# Editing a nanobody against a bacterial CPCC domain protein

The surface covered by this nanobody consists of two helical stretches and their adjoining loops, where hydrophobic side chains lie among polar and charged ones. It belongs to a bacterial cysteine-rich CPCC domain-containing protein.

Target sequence: MGYTCLVCNYDGLFEQPYTNGIASDEICPCCGFQYGYDDFDKKNSTFEEWRNRWIEEGCKWYSRSRKVPDKWDANEQLNIFRKTE

Starting nanobody: EVQLLESGGGLVQPGGSLRLSCAASGRTSSIAFMGWFRQAPGKGREFVATIRRSLDVPYYGDSVKGRFTISRDNSKNTAYLQMNSLRAEDTAVYYCAAKVTYSGPVREAENYNYWGQGTQVTVSS

Co-folded model of the target and the binder:
């Protein structure tokens, strides 16, 4: 059981994204967002902008070193965002 | 099992505006994106715009960004394309399209599963 990425909802992070305001430095293996680096510039819109670009590009699995889970499905992973339909 | 019905095309002068509509029926809960591609005579299909059903996130082709606005009416399963500042090069058949998966880039026509019949937009002085 791991921690959840705030960008793409992948649930296999090794560390919490933030502990007492301090970022983990982890790179999400699913969407490629790096905590403490890609979030430094702007407010809360940074997660949304990364998510929107990742989705626009086709939800490609980012990591070369961590295998894509056998039953991984971007549609299901992002389903939390489909409730208004 | 998803049907798309376009409307709103026509003839307009340069600088004018048109509003296209695309109504979806059938298994509409399966749709993740609704949008438009266009095809001018002798050319391939060009991505115009698509809107992600979740949170109504829009994506635009470079040639229309700033002039066209895509939107959606959730209660009617209908997408709209407001086309402003029209130019002669916008003349094409506009096809509504629906994409049922998040996989594959939204700008590529081969990733869209359902297509409308097309509506002609002609911009002529």
């Amino acid at each position: 059981m791991g921690y959840t990425c705030l960008v793409c909802n992948y649930d296999g992070l090794f560390e919490q994204p933030y502990t007492n305001g301090i970022a983990s430095d982890e790179i999400c293996p699913c969407c490629g967002f790096q905590y403490g680096y890609d979030d430094f510039d702007k407010k809360n819109s940074t997660f949304e902008e990364w998510r929107n670009r990742w989705i626009e590009e086709g939800c490609k699995w980012y990591s070369r070193s961590r295998k894509v889970p056998d039953k991984w499905d971007a549609n299901e992973q992002l389903n939390i965002f489909r409730k208004t339909e | 099992e998803v049907q798309l019905l376009e409307s709103g095309g026509g003839l307009v002068q340069p600088g004018g505006s048109l509003r296209l509509s695309c109504a979806a029926s059938g298994r509409t809960s399966s749709i993740a994106f609704m949008g438009w591609f266009r095809q001018a005579p002798g050319k391939g299909r060009e991505f115009v715009a698509t809107i992600r059903r979740s949170l109504d996130v829009p994506y635009y082709g470079d040639s229309v960004k700033g002039r066209f606005t895509i939107s959606r009416d959730n209660s009617k399963n209908t997408a709209y394309l407001q086309m402003n500042s029209l130019r002669a090069e916008d003349t094409a058949v506009y096809y509504c399209a629906a994409k049922v998966t998040y996989s594959g880039p939204v700008r590529e026509a081969e990733n869209y599963n359902y297509w409308g019949q097309g509506t002609q937009v002609t911009v002529s002085s």

Numbering runs sequentially along each chain, without an antibody scheme. All structures and outcomes here are computed predictions, and real binding may differ.

One target helix carries N52, I55, E56 and E57, and the other A74, N75, L78 and F81. At the start, the nanobody's CDR1 loop touches target I55, CDR2 reaches both helices and the target's tail, and CDR3 runs from target E56 across to L78. Each step is compared with the best design so far.

## Step 1: Y102L, S103Y, P105T

These CDR3 edits together are predicted to be beneficial. Binder L102 keeps target C59 and N75 and adds A74, giving up I55 and L78. Where serine only grazed target G58, Y103 packs against C59, W72 and A74 and hydrogen-bonds to the A74 backbone. Binder T105 adds a bond to the target E56 backbone. The tyrosine plausibly covers surface that serine could not reach, although credit belongs to the set. All three carry forward.

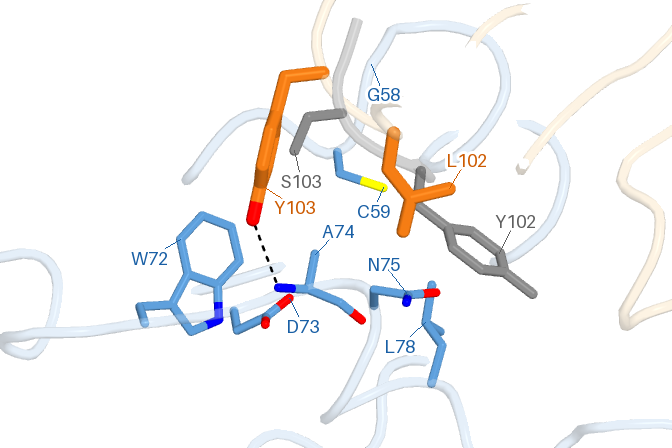
Y102L and S103Y near target C59, W72, A74 and N75, with old side chains gray, new ones orange and target residues blue. Here and below, any dashes link polar atoms that lie close in one sampled model; only those that persist from model to model count as bonds in the text.

## Step 2: F33Y

This CDR1 edit is predicted to be strongly deleterious. Binder F33 rests on target I55, but the variant has no reliable placement. The added hydroxyl may be hard to accommodate at this hydrophobic contact. Phenylalanine stays.

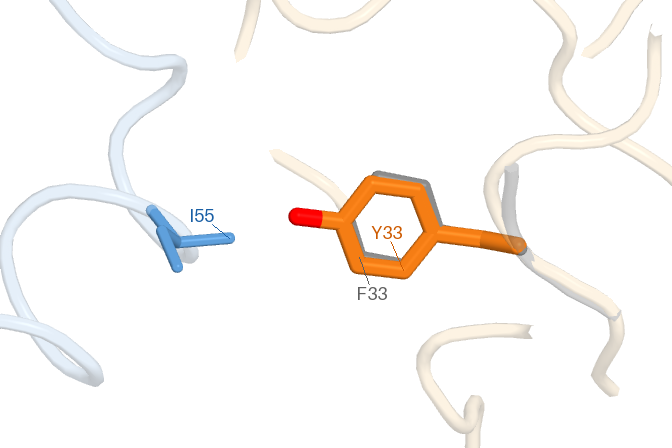
F33Y beside target I55, with the variant overlaid on the earlier pose.

## Step 3: R52F

The prediction for this CDR2 edit is beneficial. Binder R52 hydrogen-bonded to target N75, whereas F52 packs against I55 and L78, the residues that position 102 released in step 1. A nonpolar ring probably suits them better than a charged group does. F52 carries forward.

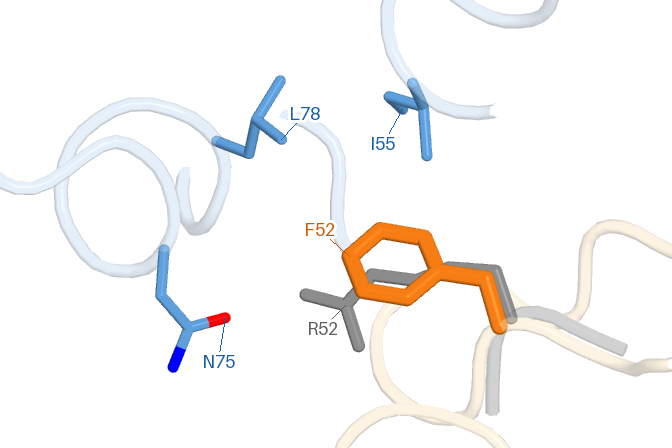
R52F among target I55, N75 and L78.

## Step 4: S54N, L55I, V57T

These CDR2 edits come out neutral in the prediction. Binder N54 gains a backbone bond to target K83, binder I55 adds target L78 to its F81 contact, and binder T57 adds a hydrogen bond to target N52. Extra contacts need not improve a design, and none of these edits is kept.

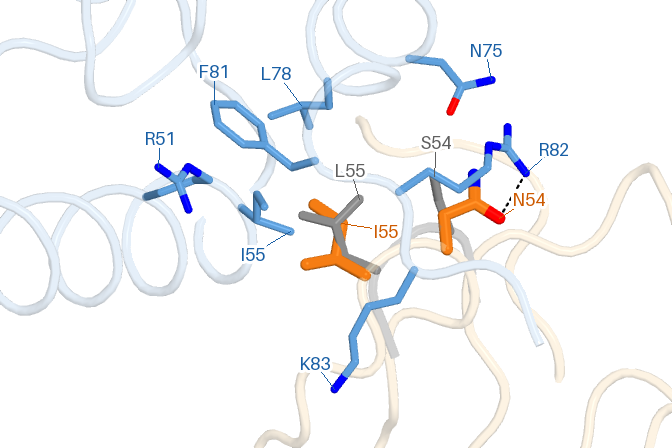
L55I and S54N near target L78, F81, R82 and K83.

## Step 5: F52R, L55F, Y103F

A strongly deleterious effect is predicted, with no dependable pose. The edits undo step 3, enlarge the side chain against target F81 and remove binder Y103's hydroxyl. Earlier designs docked with R52, so that reversal alone seems an insufficient explanation. The set is dropped.

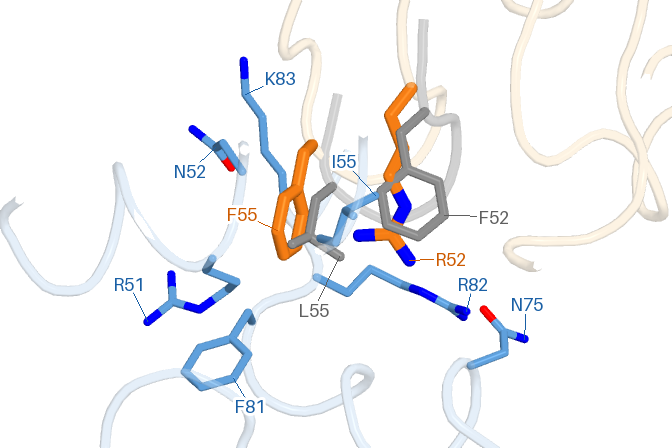
L55F and F52R near target I55, N75 and F81.

## Step 6: F33W, Y59W, L102M

This combination is predicted to be strongly deleterious and is discarded. Binder F33 and Y59, in CDR1 and CDR2, both touched target I55, so two tryptophans might crowd it. Without a trustworthy pose, that remains a guess, as does the role of binder M102.

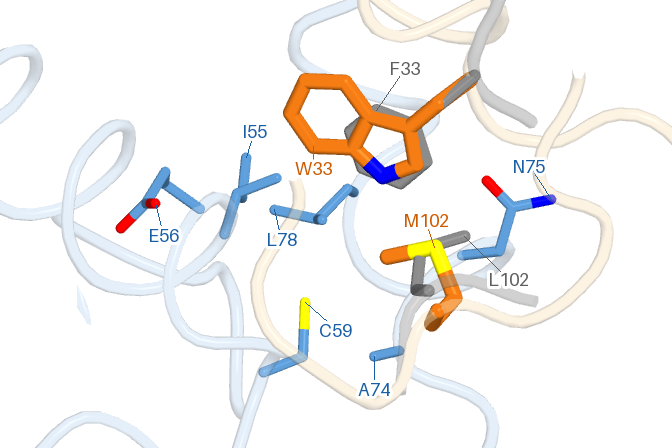
L102M and F33W near target I55, C59, A74 and N75.

## Step 7: F33Y, L102F, Y103D

The predicted outcome is strongly deleterious, and the binder shifts. Binder Y33 bonds to the target I55 backbone, and F102 keeps leucine's partners. Binder D103, short and charged, loses target C59, W72 and A74 and only brushes G58. That loss probably hurts, but F33Y was already costly alone. Nothing is kept.

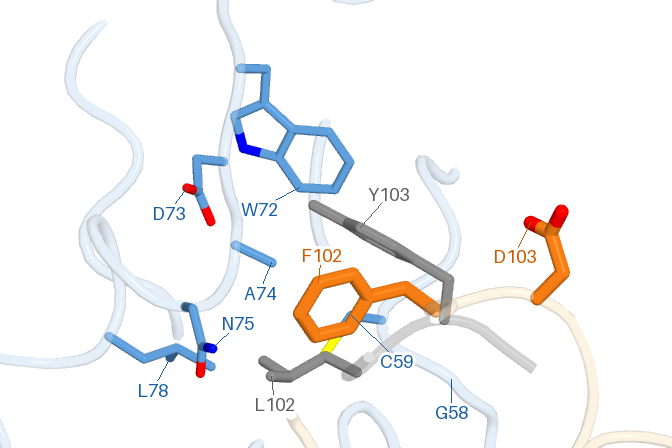
L102F and Y103D near target G58, C59, W72 and A74.

## Step 8: L55K, Y59M, T105K

Together these are predicted to be strongly deleterious, leaving the docking uncertain. Lysines replace the binder leucine against target F81 and the threonine against E57, while methionine replaces the ring over target N52, I55 and E56. Positive charge near glutamates evidently guarantees no gain. The edits are dropped.

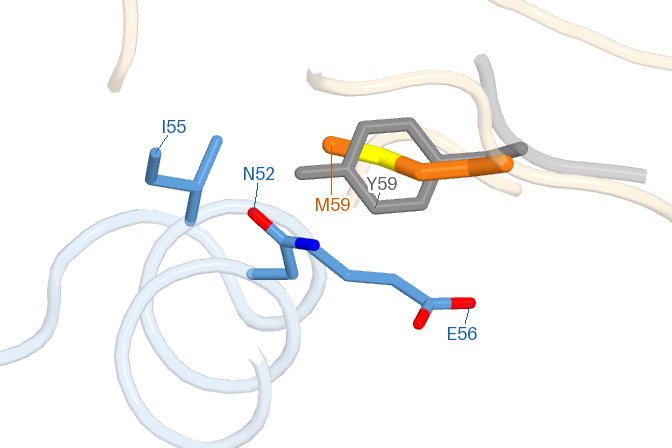
Y59M beside target N52, I55 and E56.

## Step 9: S54L, L102Y, T105P

The net effect is predicted to be neutral. Binder L54 packs against target L78 and R82, where serine made little contact. Binder Y102 trades target C59 for L78 and bonds to N75, while P105 loses the bond to the target E56 backbone. Two of step 1's edits are reversed here, hinting that Y103 drove that gain, though L54 could be compensating. The best design so far stands.

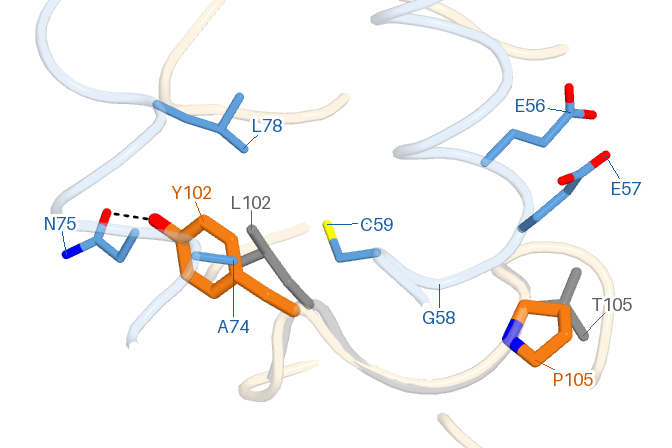
L102Y and T105P near target E56, E57, N75 and L78.

## Step 10: A32N, Y59F, G104D

This set is predicted to be beneficial. In CDR1, N32 hydrogen-bonds to target N75, where alanine had no stable contact. Binder F59 loses tyrosine's bond to the target N52 backbone but still packs against N52, I55 and E56, suggesting that the ring matters more than the hydroxyl. Binder D104, like glycine, hardly meets the target. Elsewhere, binder S54 now bonds to target R82 and binder R107 packs against target E56. No edit is isolated, and all three carry forward.

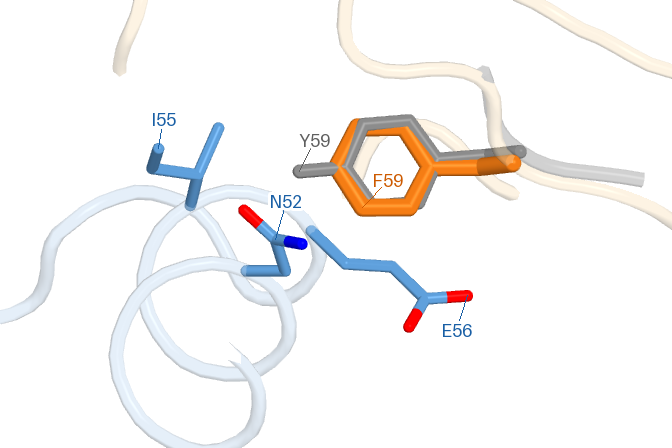
Y59F against target N52, I55 and E56.

## Step 11: L102F

On its own, this edit is predicted to be neutral. Binder F102 covers target C59, A74 and N75 just as leucine does, so the site appears to accept either hydrophobic shape. Leucine is retained.

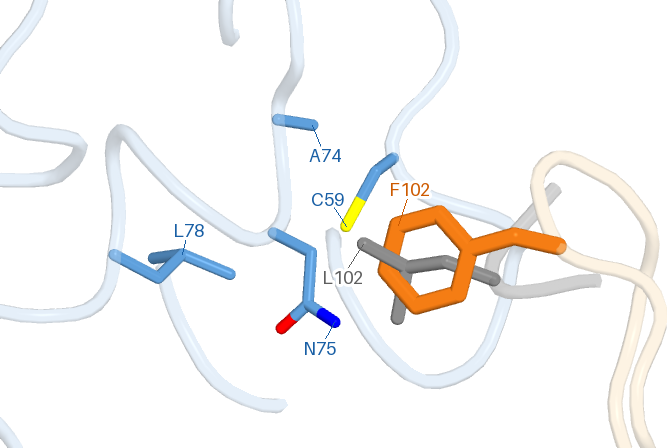
L102F near target C59, A74, N75 and L78.

## Step 12: L55I, T105L, V106Y

The prediction is strongly deleterious, and no convincing pose emerges. Binder T105 and V106 both hydrogen-bonded to the target E56 backbone. Since L55I was tolerated within step 4, suspicion falls on the bulkier CDR3 residues, which may disrupt that close approach. None is kept.

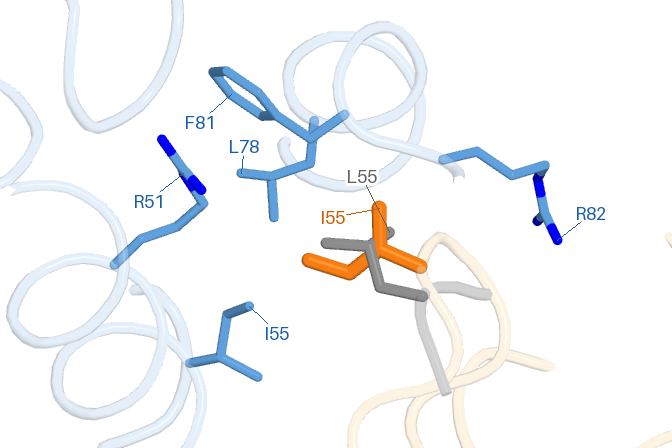
L55I near target L78, F81 and R82.

## Step 13: F52R, F59V, D104Y

These edits are predicted to be strongly deleterious, again without a settled pose. Two binder rings leave target I55, and a large one arrives at CDR3 position 104, near target E57 and G58. Lost hydrophobic cover is a plausible cause. The set is discarded.

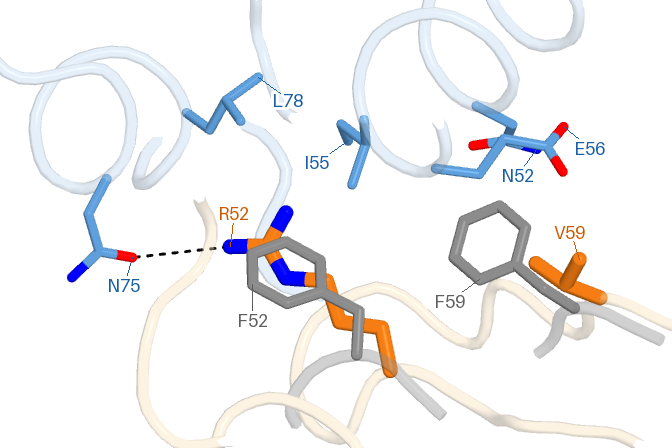
F52R and F59V near target N52, I55, E56 and L78.

## Step 14: S54V, L55V, Y103S

A strongly deleterious result is predicted. Binder V54 touches target R82 but loses serine's hydrogen bonds, and V55 still meets target F81. Binder S103 gives up target C59, W72 and A74, echoing step 7. Either loss could contribute, and the best design so far is unchanged.

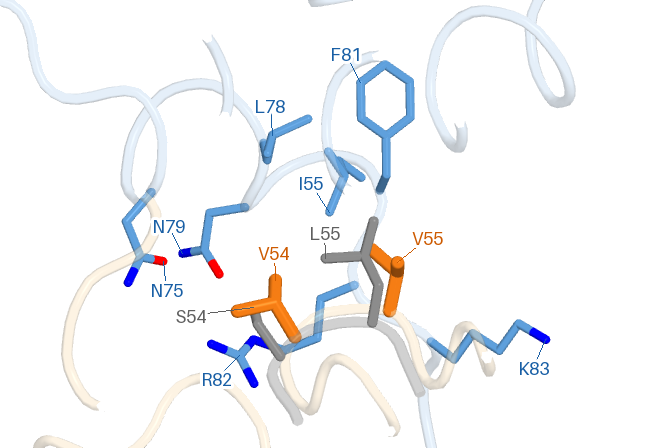
S54V and L55V near target F81 and R82.

## Step 15: F52D, F59R, Y103W

This trio is predicted to be strongly deleterious and cannot be placed with confidence. Charged residues replace two binder rings on target I55, a poor chemical match for isoleucine. The effect of tryptophan at binder 103 cannot be separated from theirs. All are dropped.

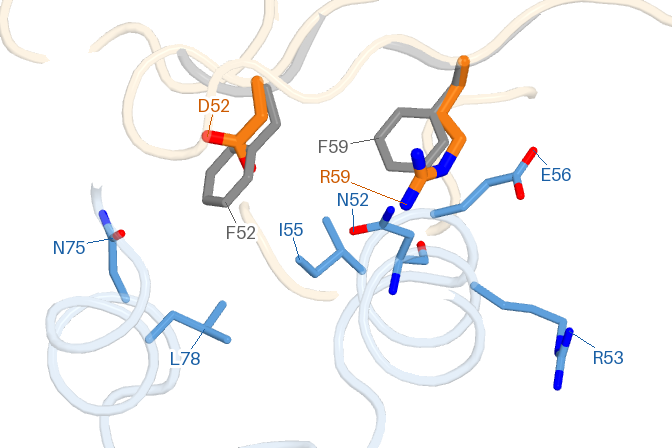
F59R and F52D near target N52, I55, E56 and L78, with the variant overlaid on the earlier pose.

## Step 16: F33I, L55F, L102F

Taken together, these are predicted to be strongly deleterious and are not kept. Binder I33 loses steady contact with target I55, while binder F55 spreads over target I55, L78, F81 and R82. Binder F102 trades target A74 for L78. Elsewhere, binder N32 loses target N75 and binder F52 loses target L78. Because L102F alone was neutral, the other edits are likelier causes.

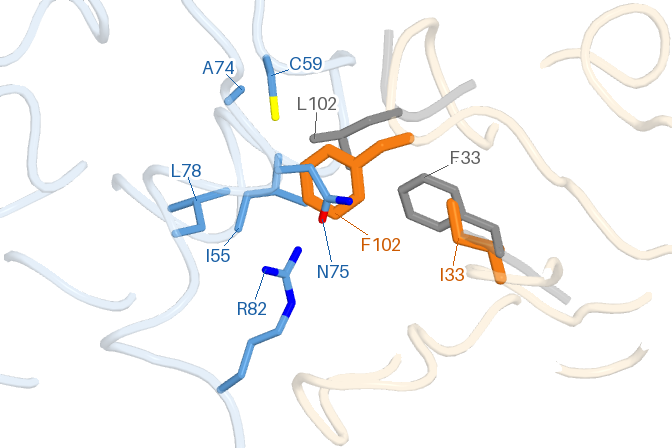
L102F and F33I near target I55, C59, N75 and L78.

## Step 17: F33Y, S54N, F59S

The predicted effect is strongly deleterious. Binder Y33 again bonds to the target I55 backbone, but N54 loses the bonds to target R82, and S59 retains only target E56. Binder Y103 also loses target A74. The new hydrogen bond apparently cannot offset these losses, and the edits are dropped.

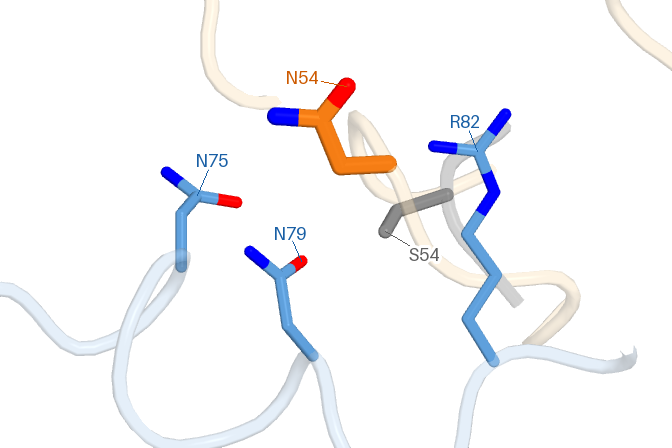
S54N near target N75, N79 and R82.

## Step 18: F33W

This single edit is predicted to be strongly deleterious. Binder W33 still packs against target I55, while binder S54 loses its backbone bond to target R82 and binder R107 its packing on target E56. The larger ring may disturb the fit, though the contacts explain little of so large a drop. Phenylalanine stays.

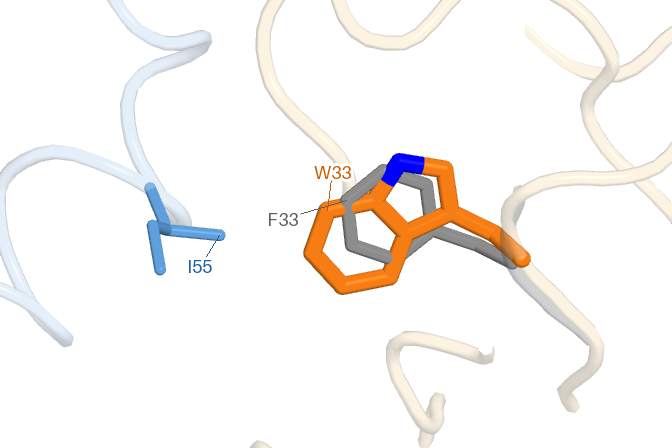
F33W against target I55.

## What the predictions favor

The best design overall comes from step 10 and carries A32N, R52F, Y59F, Y102L, S103Y, G104D and P105T. It is predicted to be far better than the start, with moderate confidence in its interface.

Final nanobody: EVQLLESGGGLVQPGGSLRLSCAASGRTSSINFMGWFRQAPGKGREFVATIFRSLDVPFYGDSVKGRFTISRDNSKNTAYLQMNSLRAEDTAVYYCAAKVTLYDTVREAENYNYWGQGTQVTVSS

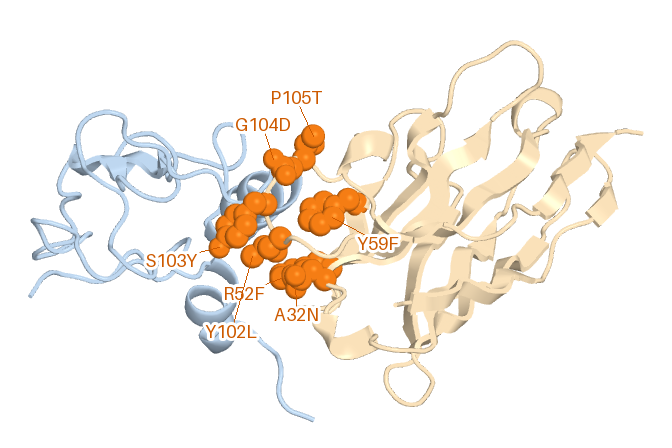
The whole final complex, with the target pale blue, the binder pale orange and side chains that differ from the start as orange spheres.

The predictions favor surrounding target I55 with phenylalanines at binder 33, 52 and 59, with F52 also reaching target L78. Single edits support the choices at 33 and 52, while the evidence for 59 comes from combinations.

Around target C59, W72 and A74, they favor tyrosine at binder 103, although it was never tested alone, beside leucine or phenylalanine at 102. Binder L55 supplies hydrophobic cover for target F81. Polar contacts complete the modelled interface: binder N32 bonds to target N75, S54 to target R82, and T105 and V106 to the target E56 backbone, while binder R107 forms a salt bridge with that glutamate.

The predictions argue most directly against tyrosine or tryptophan at binder 33. With less certainty, they disfavor charge at 52 or 59, small residues at 59 or 103, and added bulk at 105 and 106 together.